Designing a minibinder for a lipocalin-like protein

The target is a lipocalin-like protein from Flavobacteriaceae.

Target sequence: MKNSLFFLVLLLITTSCTKSEMEDATLLIGIWERTSSTEISSSVDRLVFKSDYSGIKINTINHKSGEVISNASSFKWNLSDESVVLSSEDNSPFATYVLDSEEELKLSSIDEMPYIKVSDTVLNY

Starting binder: DLEKILEALKQIVQFYDSDSIEAAKKIAELSHDPDGATLKFDLDGIKVTIEIKQNEGSVQARYRFDN

Structure prediction before any mutation:
Amino acid sequence: MKNSLFFLVLLLITTSCTKSEMEDATLLIGIWERTSSTEISSSVDRLVFKSDYSGIKINTINHKSGEVISNASSFKWNLSDESVVLSSEDNSPFATYVLDSEEELKLSSIDEMPYIKVSDTVLNY
Amino acid sequence: DLEKILEALKQIVQFYDSDSIEAAKKIAELSHDPDGATLKFDLDGIKVTIEIKQNEGSVQARYRFDN
């Protein structure tokens, strides 16, 4: 081990073997949003991750005609190896995201706009 | 009047966000329609129409805001 072994050992003493899982889960807890726009509408996809491993998925479309359509459903989540798996209430997985180093949630299978964290707290949820 | 519509939406989302699915189920029960509901009310001078539909595992709400 290099001269940085002392520094690494010091870090390990201040952290537990489950610390990286708890730090990742703490980063995830909060409100995340993804937005898009067209000439006739805008949309916001919101993911709310709660500390009890539950969550709420909200998709809102704002039509410029003045109509707003919002779809909300509950989910359960699990974090493993920086992958976030979302499951329906019957435990069927329906989405997988990767939490990257820039605090963005990206679909693991499709190159879409990432979710960006907009709040560290889940007030009103 | 886009700003007023966005503010009214924020207030409605805050009202329903903590238990949105359970609130939609309660609204459907009060309407005596097991699959949906329509509500009309004023929110700080904005007339709001909410149409709620329930599907397996999800709730869809359609909001119309009139100043």

Every structure and binding effect below is a computed estimate, presumably reasonable but never measured.

1. The starting binder, our first parent sequence, has no reliably modelled position on the target. The mutant changes leucine 6 to isoleucine in the binder's first helix and serine 58 to threonine in its third strand. Predicted binding is essentially unchanged. These conservative replacements leave the placement uncertain and are not kept.

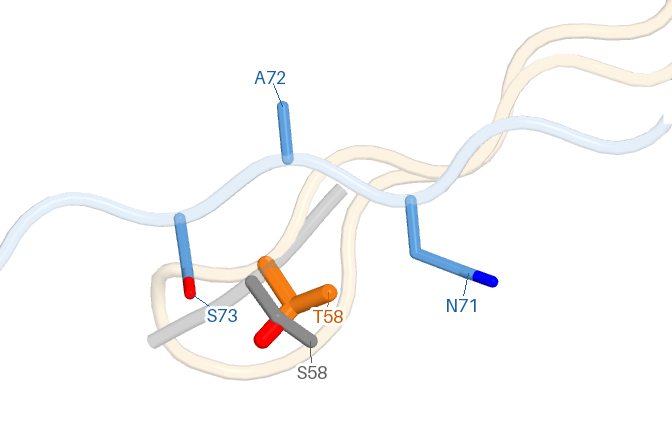
Serine 58 to threonine near target Asn71, Ala72 and Ser73, with the old side chain gray, the new one orange and the target blue. Throughout, dashed lines are the polar contacts of just the one model drawn; a bond that most other predictions lack is treated as absent in the text.

2. Next come glutamine 14 to methionine in the helix, serine 18 to alanine in a loop and valine 59 to aspartate in the strand, none with an established contact. This is a poorer predicted binder and is dropped. With its placement still uncertain, no contact explains why.

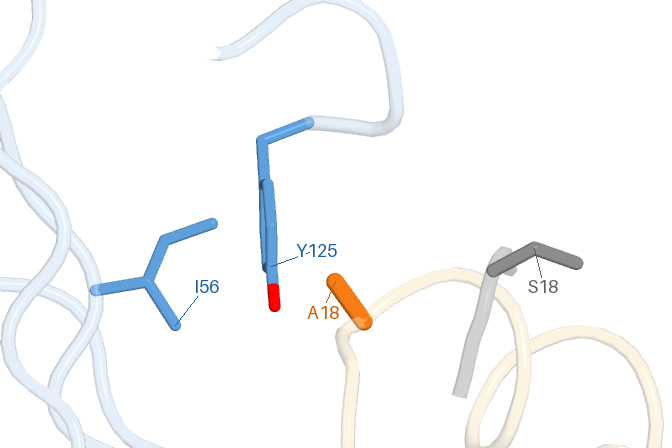
Serine 18 to alanine in superimposed binders, with target Ile56 and Tyr125.

3. Again without established contacts, the helix changes lysine 4 to leucine and the strand phenylalanine 65 to proline. Predicted binding is improved, and this mutant becomes the parent sequence. The binder now docks convincingly, with Leu4 against target Ala72 and Ser73, and Pro65 against target Gly66 and Glu67. Leucine may suit those small residues better than a charged lysine, though either replacement could be responsible.

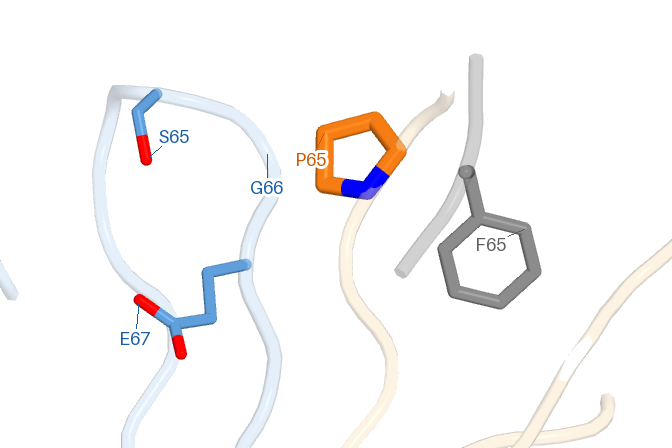
Phenylalanine 65 to proline in superimposed binders, with target Ser65, Gly66 and Glu67.

4. The replacements are isoleucine 12 to glutamate and arginine 62 to tyrosine. In the helix, Ile12 rests on target Val68 and Ser70; in the strand, Arg62 touches target Ile69 and forms a salt bridge with Glu67. Predicted binding is sharply reduced, so both are discarded. Reliable docking disappears, perhaps because a carboxylate is costly to bury beside a valine.

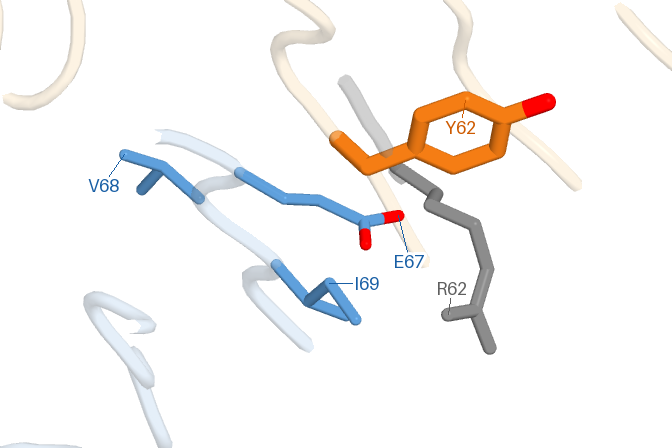
Arginine 62 to tyrosine, with target Glu67, Val68 and Ile69.

5. This mutant pairs glutamine 11 to leucine with arginine 62 to methionine. Helix residue Gln11 lies against target Ile58, Thr60 and Ser70, while Arg62 holds its salt bridge. The pair is predicted to be harmful, and the parent sequence stands. Leu11 loses Ser70 and Met62 keeps only Ile69. Although other helix residues gain contacts, these partly polar sites may disfavor purely nonpolar side chains.

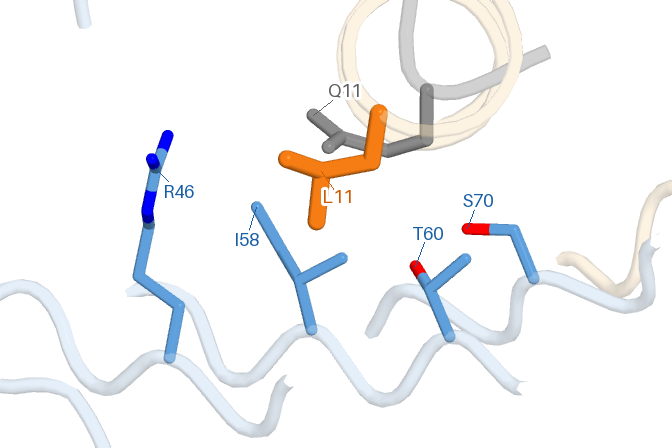
Glutamine 11 to leucine, with target Arg46, Ile58, Thr60 and Ser70.

6. Now consider glutamate 7 to glutamine and tyrosine 63 to leucine. Glu7, in the helix, only grazes target Ile56 and Ile58; Tyr63 leans on target Val68 and shares a backbone hydrogen bond with it. Predicted binding is greatly improved, giving a new parent sequence. Gln7 hydrogen-bonds to the backbone of target Asn124 and touches Tyr125, plausibly because an amide can donate a hydrogen bond where a carboxylate cannot. Leu63 keeps the backbone bond and binder Phe15 now reaches Val68, while binder Arg64 loses a salt bridge to target Glu67.

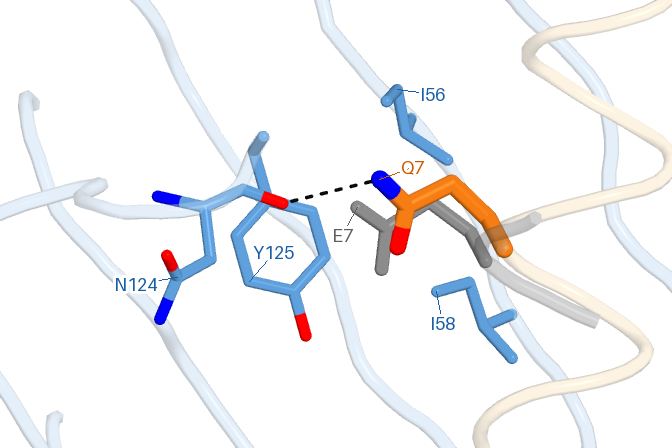
Glutamate 7 to glutamine, with target Ile56, Ile58, Asn124 and Tyr125.

7. Here we have alanine 8 to methionine and serine 58 to asparagine. The Ala8 backbone hydrogen-bonds to target Ser70, and Ser58 touches target Ser73. The result is a much poorer predicted binder and is set aside. Met8 trades its hydrogen bond for packing on target Ser70 and Ala72, Asn58 makes little contact, and binder Lys10 loses its bond to target Asn124. The longer methionine may displace the helix.

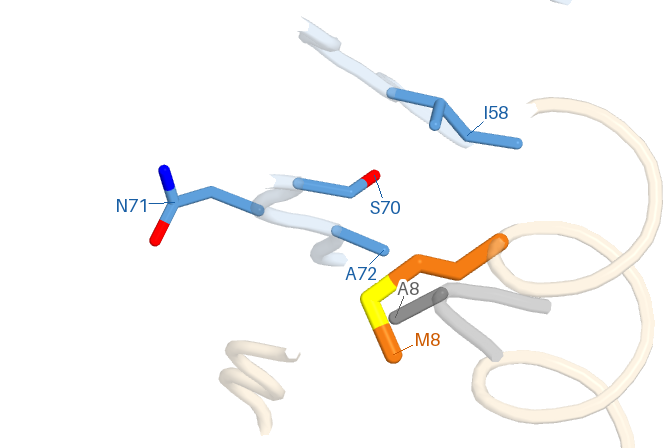
Alanine 8 to methionine, with target Ile58, Ser70, Asn71 and Ala72.

8. Three helix positions change: leucine 4 to threonine, glutamine 11 to lysine and isoleucine 12 to phenylalanine. The old residues cover target Ala72 and Ser73, Ile58 and Thr60, and Val68 and Ser70, respectively. Predicted binding is greatly reduced, and none is kept. The binder no longer docks reliably; lost packing, a buried charge or added bulk could each contribute.

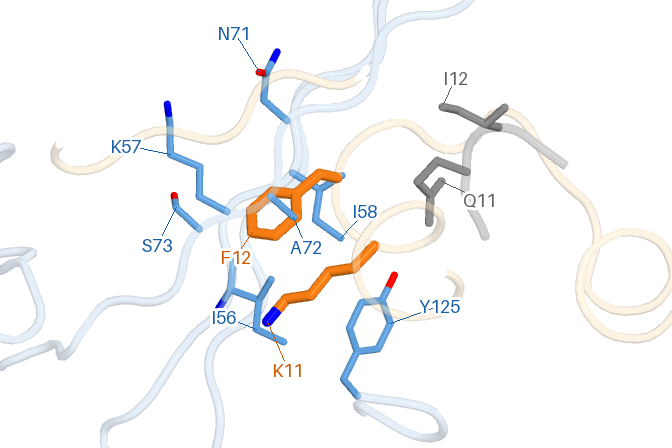
Glutamine 11 to lysine and isoleucine 12 to phenylalanine, overlaid on the earlier complex near target Ile56, Ile58, Ala72 and Tyr125.

9. The next replacements are glutamine 7 to lysine and glycine 57 to glutamine. Gln7 bonds to target Asn124, and Gly57, in a loop, pairs its backbone with target Ser74. They are predicted to be very harmful and are dropped. Lys7 touches target Ile56 and Tyr125, but both hydrogen bonds vanish, as does that of binder Lys10. The loop may need glycine's flexibility to reach Ser74.

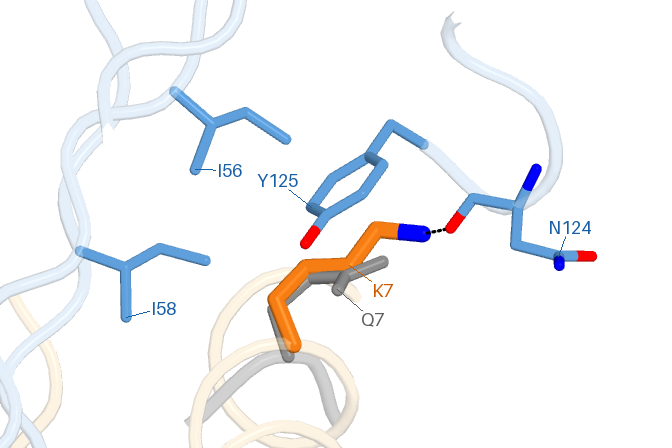
Glutamine 7 to lysine, with target Ile56, Ile58, Asn124 and Tyr125.

10. This mutant combines leucine 4 to lysine, glutamine 11 to valine and alanine 61 to phenylalanine. Leu4 and Gln11 seat the helix near target Ala72 and Ile58, while Ala61 pairs its backbone with target Ser70. Predicted binding is strongly reduced, leaving the parent sequence in place. Phe61 keeps the pairing, but the binder shifts and its positions 4, 7, 8 and 11 lose their contacts. The ring may wedge the helix away.

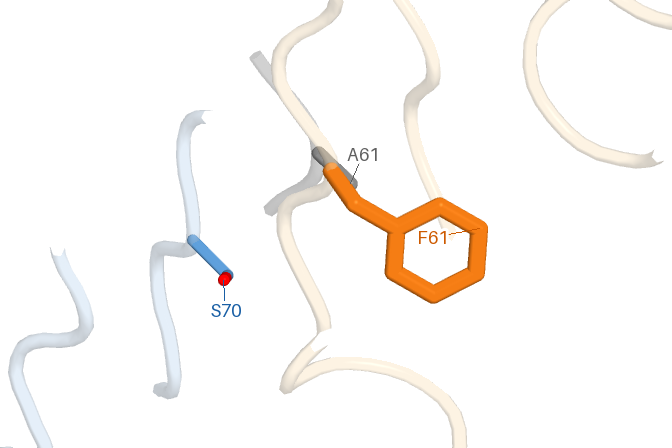
Alanine 61 to phenylalanine, with target Ser70.

11. Take leucine 4 to serine, serine 58 to tryptophan and leucine 63 to valine. Leu4 and Ser58 both touch target Ser73, and Leu63 pairs with target Val68. This much poorer predicted binder is not retained. Val63 still pairs, but Ser4 keeps only target Ala72, Trp58 lies on Asn71, and binder Gly57 loses its bond to Ser74. That end of the strand pairing seems to loosen.

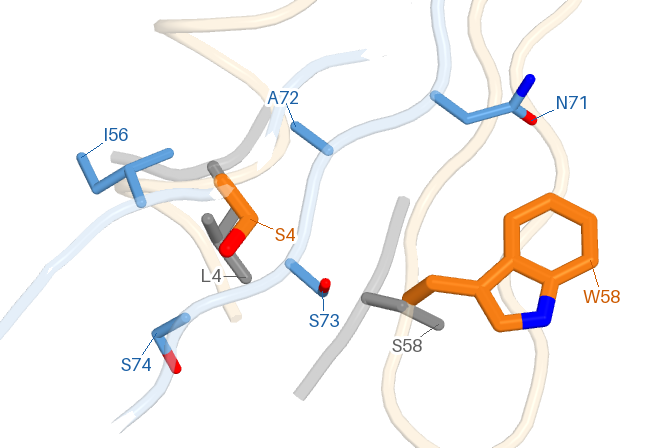
Leucine 4 to serine and serine 58 to tryptophan, with target Ile56 and Asn71 through Ser74.

12. The changes are lysine 10 to arginine and leucine 63 to tyrosine, at residues hydrogen-bonded to the backbones of target Asn124 and Val68, respectively. Predicted binding is reduced, so Lys10 and Leu63 stay. Both bonds survive, both new side chains add packing, and binder Arg64 regains its salt bridge. The contacts do not explain the decline, though it hints that leucine shares the credit in mutant 6.

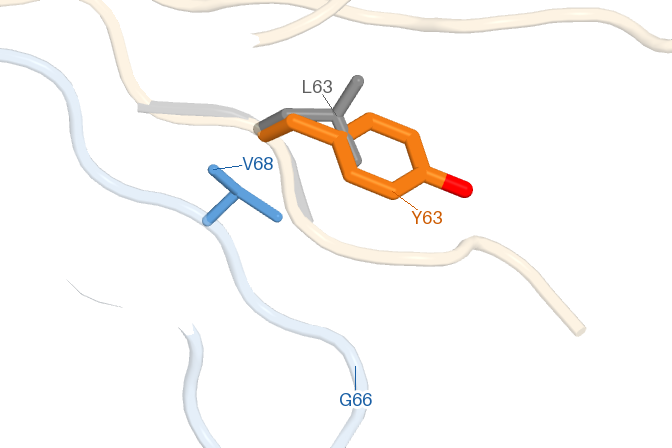
Leucine 63 to tyrosine, with target Gly66 and Val68.

13. Leucine 4 to valine accompanies alanine 61 to tryptophan. Leu4 covers target Ala72 and Ser73, and Ala61 pairs with target Ser70. The combination is predicted to be very harmful and is discarded. Trp61 still pairs, but the binder shifts, Val4 has no lasting contact, and binder Gln7 and Ala8 lose their hydrogen bonds. The resemblance to mutant 10 suggests crowding at 61, although both also remove Leu4.

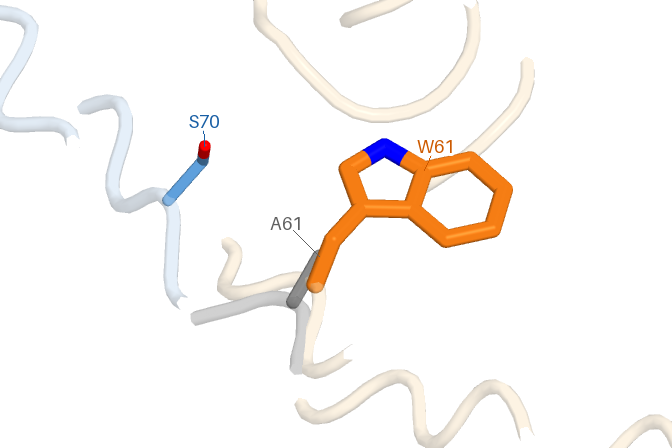
Alanine 61 to tryptophan, with target Ser70.

14. In the strand, the replacements are arginine 62 to asparagine and arginine 64 to proline. Both arginines touch target Glu67, and Arg62 also touches Ile69. Predicted binding is greatly reduced, and the parent sequence remains. The binder docks differently, near target Leu107 and Ile110. Proline lacks a backbone hydrogen and may disrupt the strand at this position.

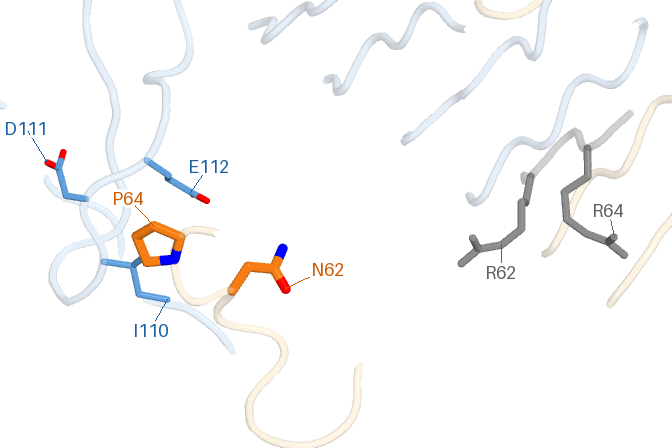
Arginine 62 to asparagine and arginine 64 to proline in superimposed binders, with target Ile110, Asp111 and Glu112.

15. This mutant carries serine 58 to alanine and valine 59 to glutamine. Ser58 touches target Ser73, and Val59 pairs its backbone with target Ala72. It is a far poorer predicted binder and is dropped. Gln59 still pairs, but Ala58 hardly reaches the target, and binder Gly57 and Lys10 lose their hydrogen bonds. Valine's preference for strands may help hold this segment in shape.

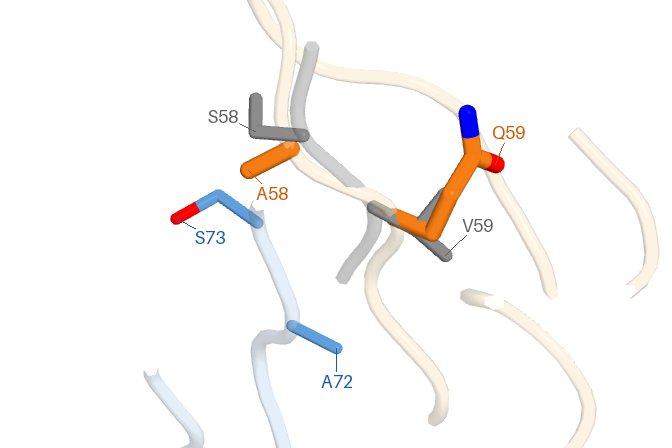
Valine 59 to glutamine and serine 58 to alanine, with target Ala72 and Ser73.

16. Two residues contacting target Val68 change: phenylalanine 15 to asparagine in the helix and leucine 63 to tryptophan in the strand. Predicted binding is sharply reduced, so neither is kept. Trp63 spreads over target Gly66, Glu67 and Val68, but Asn15 loses steady contact and binder Lys10 releases target Asn124. The valine may be better covered from the helix than by a large ring at 63.

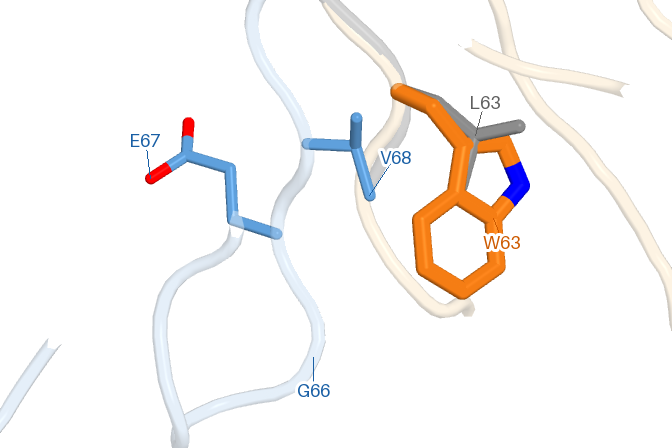
Leucine 63 to tryptophan, with target Gly66, Glu67 and Val68.

17. The replacements are isoleucine 12 to alanine, arginine 62 to lysine and arginine 64 to lysine. Ile12 rests on target Val68 and Ser70, and both arginines touch target Glu67, Arg62 through a salt bridge. Predicted binding is improved, and all three enter the parent sequence. Ala12 only brushes the target, Lys62 keeps just Ile69, and Lys64 has no lasting contact. However, binder Tyr16 now lies on Val68 and hydrogen-bonds to the backbone of target Gly66. The smaller alanine may let the helix settle closer, and the salt bridge appears dispensable.

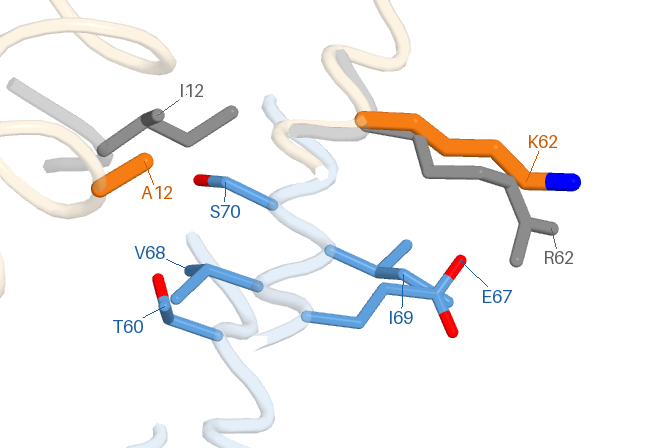
Arginine 62 to lysine and isoleucine 12 to alanine, with target Thr60 and Glu67 through Ser70.

18. This mutant has glutamine 60 to alanine and alanine 61 to histidine. Gln60 touches target Ile69 and hydrogen-bonds to Asn71, while Ala61 pairs with target Ser70. The changes are predicted to be very harmful and are discarded. Reliable docking is lost, possibly through the missing amide, another ring at 61, or both.

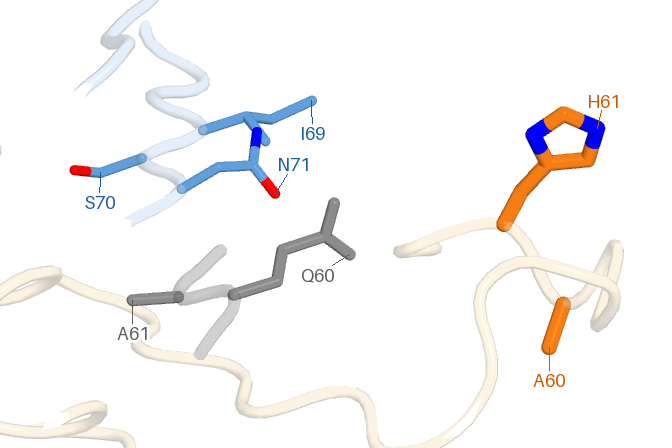
Glutamine 60 to alanine and alanine 61 to histidine, overlaid on the earlier complex with target Ile69, Ser70 and Asn71.

Mutant 17 is the best design overall, a far better predicted binder than the start, with a confidently modelled interface.

Final binder: DLELILQALKQAVQFYDSDSIEAAKKIAELSHDPDGATLKFDLDGIKVTIEIKQNEGSVQAKLKPDN

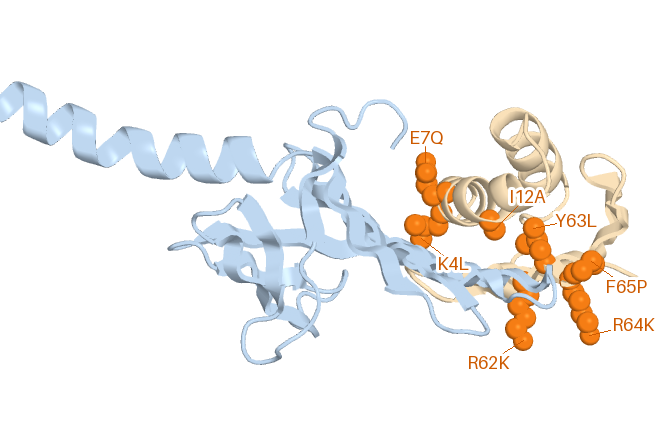
The final complex, with the target pale blue, the binder pale orange and side chains that differ from the start as orange spheres.

The predictions favor a binder that extends the target's sheet: the backbones of binder Gly57, Val59, Ala61 and Leu63 pair with target Ser74, Ala72, Ser70 and Val68. Alongside, a small binder Ser58 meets target Ser73, the Gln60 amide bonds to Asn71, the long chain of Lys62 covers Ile69, and Pro65 rests on Gly66.

In the binder's helix, they favor nonpolar Leu4 over target Ala72 and Ser73, small residues at 8 and 12, and aromatic Phe15 and Tyr16 over target Val68. Hydrogen-bond donors complete the interface, with binder Gln7 and Lys10 reaching the backbone of target Asn124, and Gln11 reaching Thr60 and the backbone of Val44.

They disfavor rings at binder positions 61 and 63, bulk at 8 or 12, charge at 7 or 12, proline at 64, and loss of Leu4 or Gln11. Because replacements always come in groups, each preference is an inference. Together they suggest that close backbone pairing and a well-seated helix matter more than salt bridges to target Glu67.